The target is the sensory histidine kinase/phosphatase NtrB from a gammaproteobacterium: MTDLNKVDVLDYLSTGVMVLTSDLRVCYLNSAAEALLGLSETRSAGLEAAELMIPEDEDLFDGFRQVARTSQSITRRATRFRTRDGNEVTADLTVSLEPASRHVLVEFQPINRLLRINRDDQAAKSHETTRKLVRGLAHEIKNPLGGVRGAAQLLERELGDESLKEYTRVIIDEADRLKTLVDRMLGPNREPEKRPVNVHAVIEHVIRLISAESGGAIGFKRDYDPSLPDVRADESQLIQALLNIMSNAAQAVEGRPDPTITARTRIVRQFTIASRLHRIVLQIDIIDNGPGIAEDMVSRMFFPMISGRPEGTGLGLAITQTIIAQHGGIIECDSRPGHTCFSVFLPVGEGAPEPRGRSEDNDHE

The starting design is a 77-residue minibinder: MSSYTYKARNGGDSPEVKEDEKRFEELALKAVDAYMEGDYREAARLAIELMRIPLKHGDYEIYLEVVIFYLMARAML

Co-folded model of the target and the binder:
């Protein structure tokens, strides 16, 4: 039987771990970080991080220093840098402060840059294309319905017999029902009406709706960041998006012995969505303890005809993805048996795509 | 396993309805796979075949979802 030391376990991680002093000198590298950086822990000890990594974005180390000063973690998605050996690396970086030692912890997750960029770009292009086509289709359906409705209204005005107006009323009502169905199925066919929205209030509203549907059988846990800022969003659209996600979670945990859904909120800094860097992004996680989603279904489930379809509800995840994209955000799913997490990332405010000069770094949280 | 099933609205449990449900699920996965592989012409062709099943059963919500997918595939051509 092998008895593992806690430090030895870090060497089994696929995530690279680097520990820096507060002045950004290397204290520790696990095996994955050694492989990524091309330098052993022994040879790296005491070197400045800048001697191991030459970042494409020169302000990376300012971000590390900011973590040391503020204790607020940051995530830098798809960060590019060159190693001491001259290799180019792209990785997601998570940078945090260990409070007792005040050491800076850097976690590296190497990424397949082409897959990540294509997924984000393809999702954004697909949503924009879908929105334009769906808006056109909705217009083409609603026009003849309006004509039928209008003709029935004109006929109703000219009828003298109240019993015949029963038939015109049926026609008007059915045209109105079909219009409502088209509007519901096609999601928002209008631009979002964005205003400051309290995300926690939206989540609580959605939990109340799901609790009512499930008869209170599901255990809801909250893991909120109490300092979460408002997001500029269309509140009704955001409610619809989160309702679709949480309804899927509720169905997934049905029949579990301890059905649990967790709503978690976090602030994420320096986050890239569709090739645009955002200084602050809200992360909303909806986590369930259901059976999980097969890896090959995760890539398919956001297409219209594949998304789950609770009886009597709308288009599910395809509409959700459209709503989130219209708000400049992205939705992701990470799933394994007993743990499915849908993550919604929403930029705070309107987000300016223009890079600011490196000397403007004074609005940090 | 059960996160992406199609159930016909008006069909009950007849063998014909269950066969249509199974065929829809199989074709839908094939159509999405064709789209993800960049074969947008095949994705559109499969979507046309797919449309018939929900239309046969009066499932207009699903029918419209397939039409949306068809238009997505055509827009890439």
């Amino acid at each position: 039987m092998t008895d593992l030391n806690k430090v030895d376990v870090l060497d089994y991680l696929s995530t690279g771990v680097m520990v820096l002093t507060s002045d950004l000198r290397v204290c520790y590298l696990n095996s994955a970080a050694e492989a990524l950086l091309g330098l052993s822990e022994t040879r790296s000890a005491g070197l400045e991080a800048a001697e191991l990594m030459i970042p494409e974005d020169e302000d990376l180390f300012d971000g590390f220093r900011q973590v040391a000063r503020t204790s607020q973690s940051i995530t830098r998605r798809a960060t590019r840098f060159r190693t001491r050996d001259g290799n180019e690396v792209t990785a997601d970086l998570t940078v945090s402060l260990e409070p007792a030692s005040r050491h800076v912890l850097v976690e590296f997750q190497p990424i397949n840059r082409l897959l990540r960029i294509n997924r984000d770009d393809q999702a954004a292009k697909s949503h924009e294309t879908t929105r334009k086509l769906v808006r056109g289709l909705a217009h083409e359906i609603k026009n003849p319905l309006g004509g039928v409705r209008g003709a029935a209204q004109l006929l109703e005005r000219e009828l003298g017999d109240e019993s015949l107006k029963e038939y015109t009323r049926v026609i008007i009502d059915e045209a109105d029902r079909l219009k409502t169905l088209v509007d519901r199925m096609l999601g928002p066919n209008r631009e979002p009406e964005k205003r400051p929205v309290n995300v926690h209030a939206v989540i609580e509203h959605v939990i109340r709706l799901i609790s009512a549907e499930s008869g209170g059988a599901i255990g809801f846990k909250r893991d909120y960041d109490p300092s979460l800022p408002d997001v500029r969003a269309d509140e009704s659209q955001l409610i619809q998006a989160l309702l679709n996600i949480m309804s899927n979670a509720a169905q997934a945990v049905e029949g579990r012995p301890d059905p649990t859904i967790t709503a978690r909120t976090r602030i994420v800094r320096q986050f890239t969505i569709a090739s645009r860097l955002h200084r602050i992004v809200l992360q909303i996680d909806i986590i369930d303890n259901g059976p999980g989603i097969a890896e090959d279904m995760v890539s398919r489930m956001f297409f219209p005809m594949i998304s789950g379809r609770p009886e009597g509800t709308g288009l599910g995840l395809a509409i959700t993805q459209t709503i989130i994209a219209q708000h400049g955000g992205i939705i992701e799913c990470d799933s394994r048996p007993g743990h499915t997490c849908f993550s919604v990332f929403l930029p705070v405010g309107e987000g300016a795509p223009e890079p600011r000069g490196r000397s403007e770094d004074n609005d940090h949280e | 396993m059960s996160s992406y099933t199609y159930k016909a609205r008006n069909g009950g449990d007849s063998p014909e309805v269950k066969e249509d449900e199974k065929r829809f699920e199989e074709l839908a996965l094939k159509a999405v796979d064709a789209y993800m592989e960049g074969d947008y012409r095949e994705a559109a062709r499969l979507a046309i075949e797919l449309m018939r099943i929900p239309l046969k059963h009066g499932d207009y919500e699903i029918y419209l979802e397939v039409v949306i997918f068809y238009l997505m595939a055509r827009a890439m051509l």

The site centres on a target loop whose F303, P304, M305 and I306 offer a hydrophobic surface. Binder helix 1 meets this loop and nearby R300, while helix 3 spans the loop and helical target residues including L133, R184 and M185. Residues numbered above 100 are always the target's, and the rest are the binder's. All structures and outcomes here are computed rather than measured.

The L64->I, F69->V variant is built from the starting design and is predicted to be much the weaker binder. On helix 3, I64 keeps M185 and adds L181, while V69 trades F303 for P304. Losing an aromatic partner for F303 may be costly, as may putting two beta-branched residues in a helix.

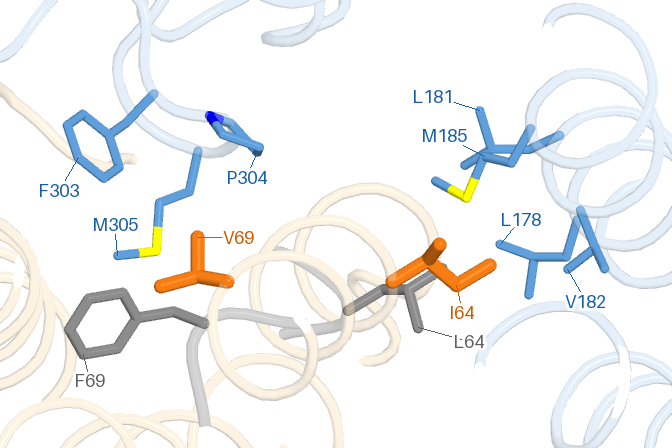
L64->I and F69->V, with old side chains gray, new ones orange, and target residues including L181, M185 and F303 blue. Each close-up shows one of several predicted models, with close polar atoms joined by dashes; a bond that most other predictions lack is treated as absent in the text.

Within the binder, M36->G, E61->V and V66->A together sharply decrease predicted affinity. The model cannot place this variant reliably, so only the old contacts guide us: M36 lies against S299 and F303, E61 pairs with R184 and R309, and V66 touches M305. The mutations plausibly strip both hydrophobic cover and charge pairing.

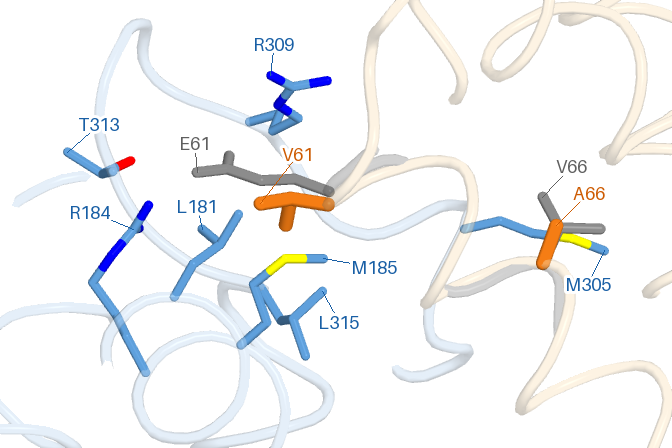
E61->V and V66->A, laid onto the earlier pose near target R184, M305 and R309.

It seems from the prediction that the L29->E, V67->H, F69->V variant binds far less strongly than the running best. No dependable pose emerges. Originally L29 rests against R300 and V67 grazes L137. Both become polar, and F69 again loses its ring, though the blame cannot be divided among the three.

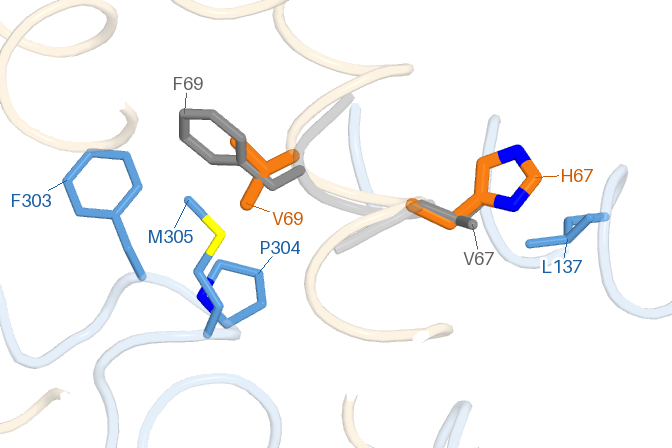
F69->V and V67->H, laid onto the earlier pose near target L137, F303 and M305.

The E61->D, M72->K variant is modelled as a weaker binder than the running best. The shorter D61 keeps the R184 salt bridge but loses R309, L181 and M185. Where M72 nestles among T130, F303 and P304, lysine only brushes T130 and P304, suggesting that a charge suits this largely nonpolar spot poorly.

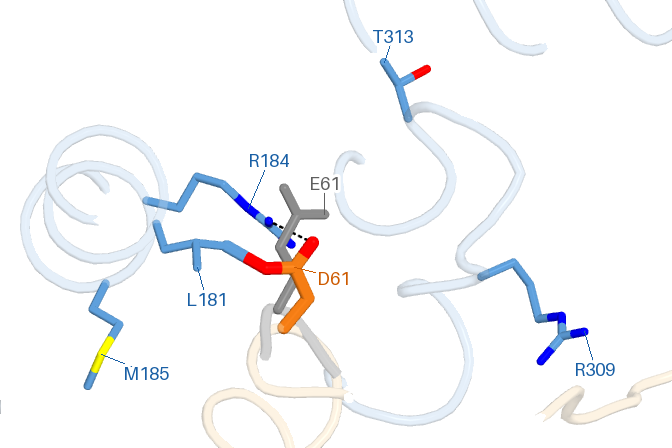
E61->D beside target L181, R184, M185 and R309.

Changing A31->K and E65->Q greatly lowers computed affinity. A31 only skims M305, while E65 lies along P304, M305 and L315. Lysine may be too bulky at 31, but with the variant's placement uncertain, that remains a guess.

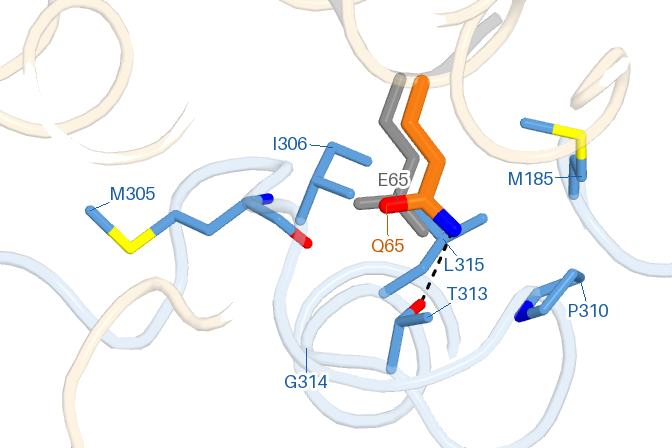
E65->Q beside target M185, M305 and L315.

The M36->S, L50->Q, V66->A variant is expected to bind much less strongly than the running best. It finds no convincing position on the target. L50 on helix 2 and V66 on helix 3 both contact M305, and M36 covers F303, so smaller or more polar replacements probably erode the surface that receives the loop.

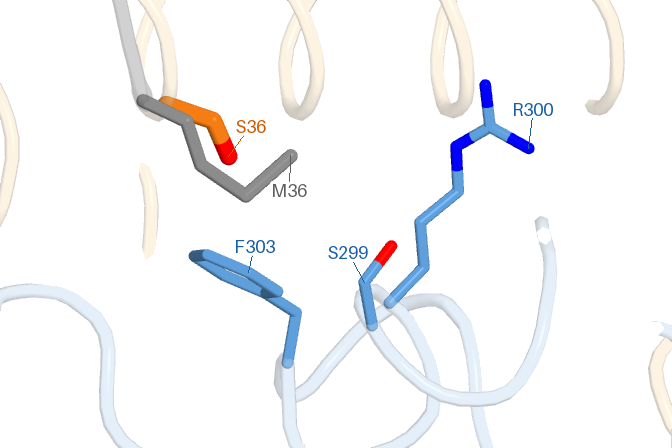
M36->S beside target S299, R300 and F303.

Built from the running best, the A28->M, Y35->F variant is predicted to be by far the weaker binder. On helix 1, A28 sits just within reach of M305 and I306, and Y35 leans on F303. Methionine could crowd the loop, or the tyrosine hydroxyl could matter; without a trustworthy pose, the contacts cannot say.

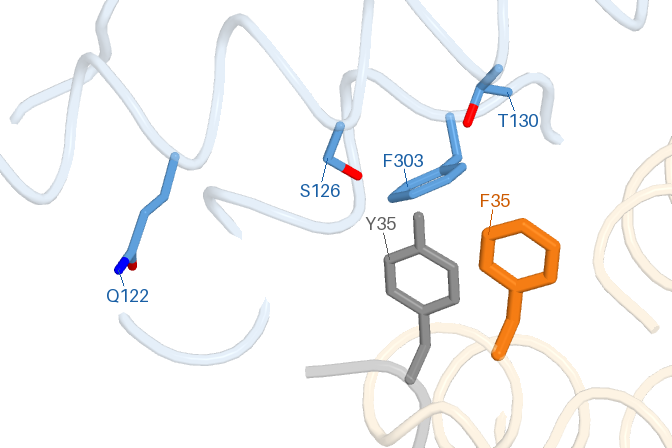
Y35->F beside target Q122, S126, T130 and F303.

The K7->Q and I68->E mutations leave predicted affinity about the same, and are not kept. Q7 gives up a marginal contact with E311, and E68 retains P304 while losing V134 and L186. The contacts do not explain why this loss of hydrophobic packing is tolerated.

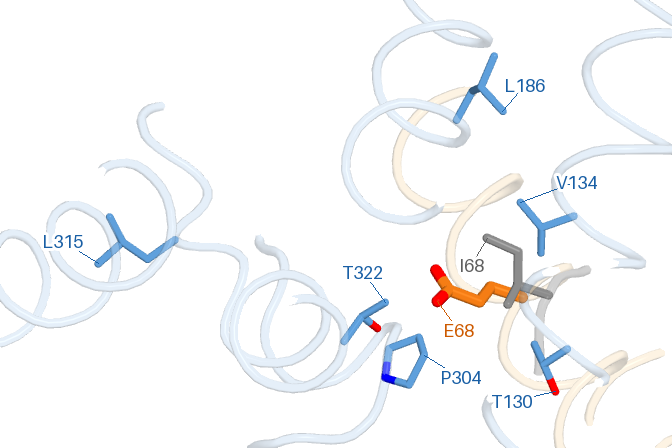
I68->E beside target V134, L186 and P304.

In the model, the M36->L, E65->R variant seems to bind more strongly than the running best, and both mutations are carried forward. L36 keeps methionine's partners, S299 and F303. R65 still lies along P304 and M305, adds M185, and hydrogen-bonds to the backbone of P304 and S307. Arginine can donate to backbone carbonyls as glutamate cannot, an attractive explanation, although leucine may contribute too.

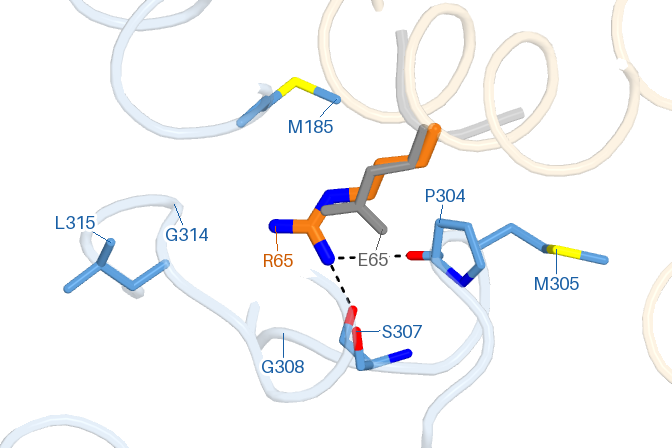
E65->R beside target M185, P304, M305 and S307.

The S3->Q, D33->K variant, made from this new running best, is computed to be much the weaker binder. Its placement is unreliable. S3 has no lasting target contact, whereas D33 forms a salt bridge with R300, so charge reversal beside that arginine is the likelier problem.

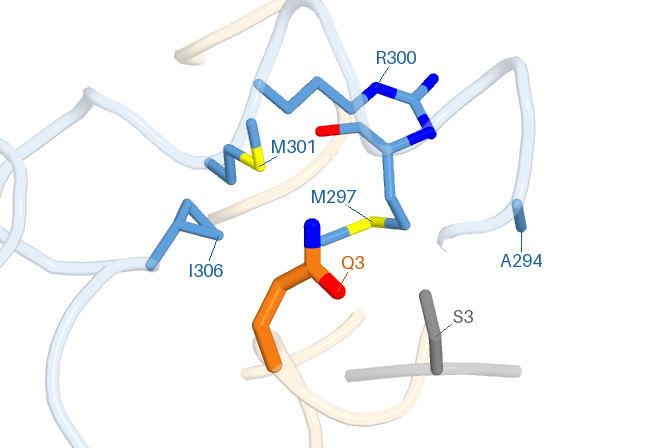
S3->Q, laid onto the earlier pose near target A294, M297 and R300.

Together, L36->K and E61->K steeply decrease modelled affinity. In the running best, L36 contacts S299 and F303, and E61 contacts L181 and M185. The variant has no well-defined pose, but both lysines would land on partly hydrophobic patches near target arginines, where repulsion is plausible.

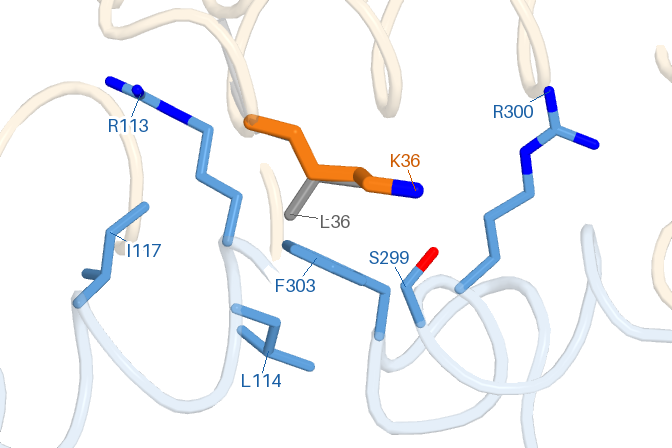
L36->K, laid onto the earlier pose near target R113, R300 and F303.

The T5->S, L36->M, R65->E variant is predicted to bind less strongly than the running best. S5 makes only glancing contact with P310, and the other two mutations restore starting residues. M36 keeps the same partners, while E65 loses M185 and the backbone hydrogen bonds, consistent with those bonds being useful.

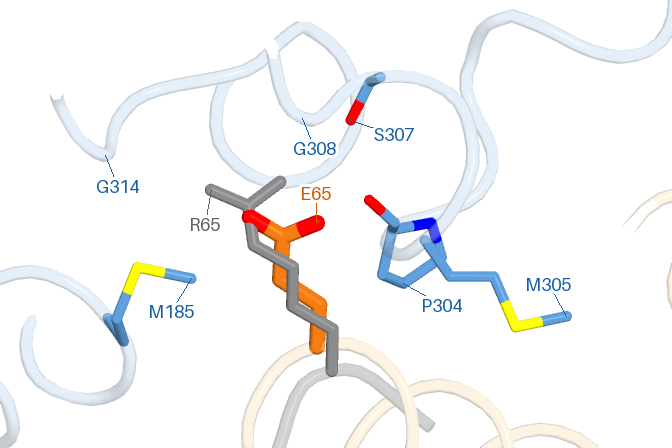
R65->E beside target M185, P304, M305 and S307.

The E37->D, I62->M, M76->R variant is modelled as the stronger binder and becomes the running best. D37 forms a salt bridge with R113 and M62 reaches M305, where neither predecessor holds a steady contact. M76 simply rests against A123 and S126, whereas R76 pairs with D120 and hydrogen-bonds to S126 and the I117 backbone, apparently a better match for this polar patch. Elsewhere, D33 gains R113, M1 meets I293 and R9 bonds to the P310 backbone, while V66 loses M305. No single mutation can be given the credit.

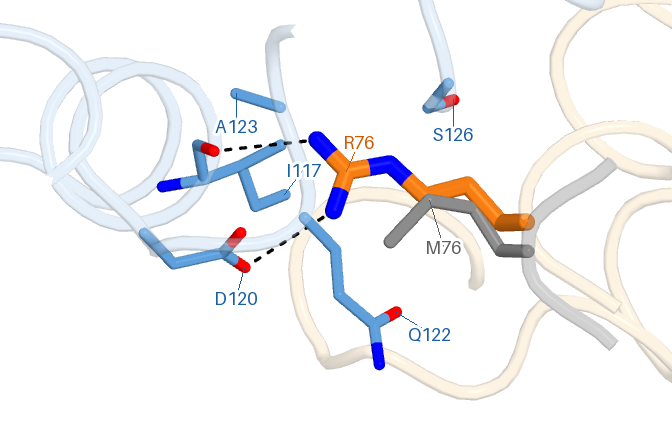
M76->R beside target I117, D120, A123 and S126.

Introducing D33->L, D37->E and R65->V greatly reduces expected affinity. No reliable complex results. Leucine cannot keep D33's salt bridges to R113 and R300, and valine cannot replace R65's hydrogen bonds, which now include the G314 backbone. E37 keeps its charge but may fit R113 less well.

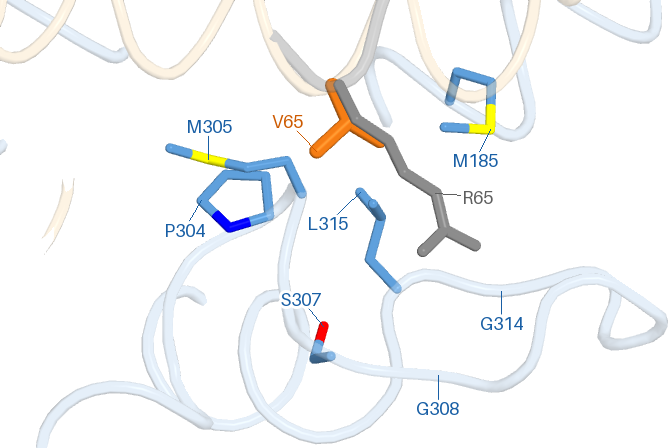
R65->V, laid onto the earlier pose near target P304, S307 and G314.

By prediction, the L36->E, D37->R, R65->M variant binds far less strongly than the running best. E36 gains a hydrogen bond to S299 and a salt bridge with R300, but gives up the contacts leucine now makes with R113, L114 and R116. R113 also loses its salt bridges to both 37 and 33. M65 still touches M185 and P304 but makes no hydrogen bonds to the loop, suggesting that length alone is insufficient there.

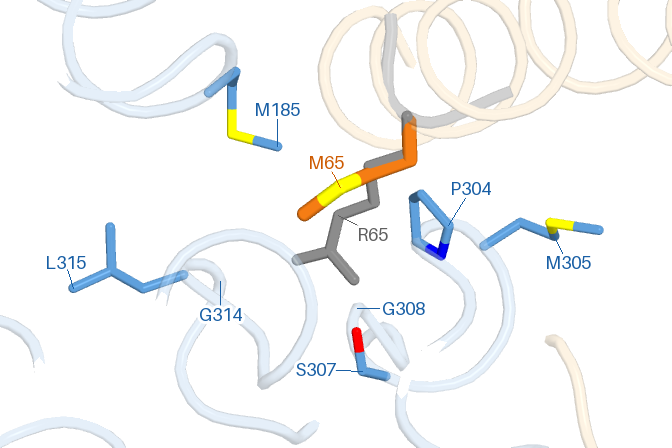
R65->M beside target M185, P304, S307 and G314.

The R65->N, R76->T variant, built from the running best, is computed to be the weaker binder. N65 touches P304 and G308 without arginine's backbone bonds. T76 keeps the S126 hydrogen bond but loses D120 and I117, and R9 releases P310. Both replacements are polar, but they seem to lack the necessary reach or charge.

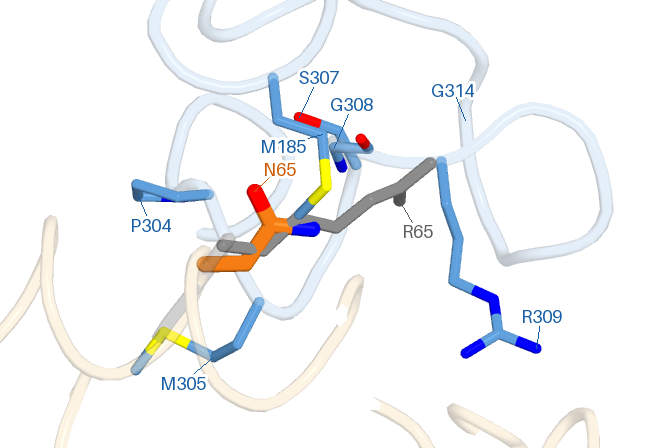
R65->N beside target P304, S307 and G308.

The best design overall carries M36->L, E37->D, I62->M, E65->R and M76->R. Its interface is confidently modelled, and it is predicted to bind far better than the start: MSSYTYKARNGGDSPEVKEDEKRFEELALKAVDAYLDGDYREAARLAIELMRIPLKHGDYEMYLRVVIFYLMARARL

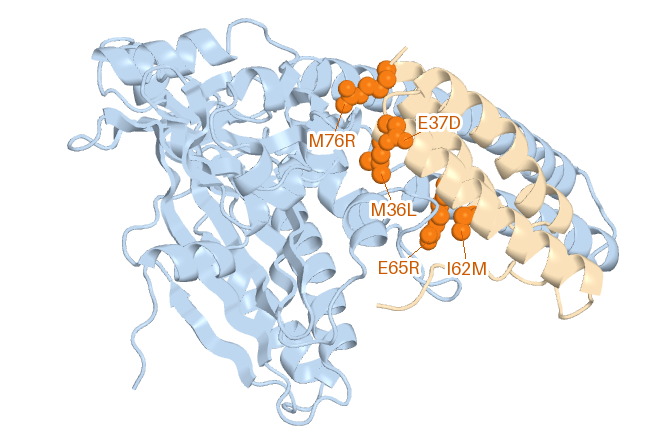
The final complex, with the target pale blue, the binder pale orange, and side chains that differ from the start as orange spheres.

The predictions favor a hydrophobic cradle for the target's F303 to I306 loop, supplied by binder V32, Y35, L36, L50, M62, F69 and M72. Around it, they favor long hydrogen-bond donors on helix 3: arginine at 65 for the loop backbone, and at 76 for I117, D120 and S126. Acidic side chains suit the target's arginines, with aspartate at 33 and 37 facing R113, D33 also serving R300, and glutamate at 61 reaching R184.

The changes to avoid appear to be shrinking or charging the cradle, placing positive charge at 33, 36, 37 or 61, giving up either arginine, and perhaps enlarging the alanines at 28 and 31. Position 68 looks more forgiving. Because every variant changes several residues at once, these preferences are inferences from combinations.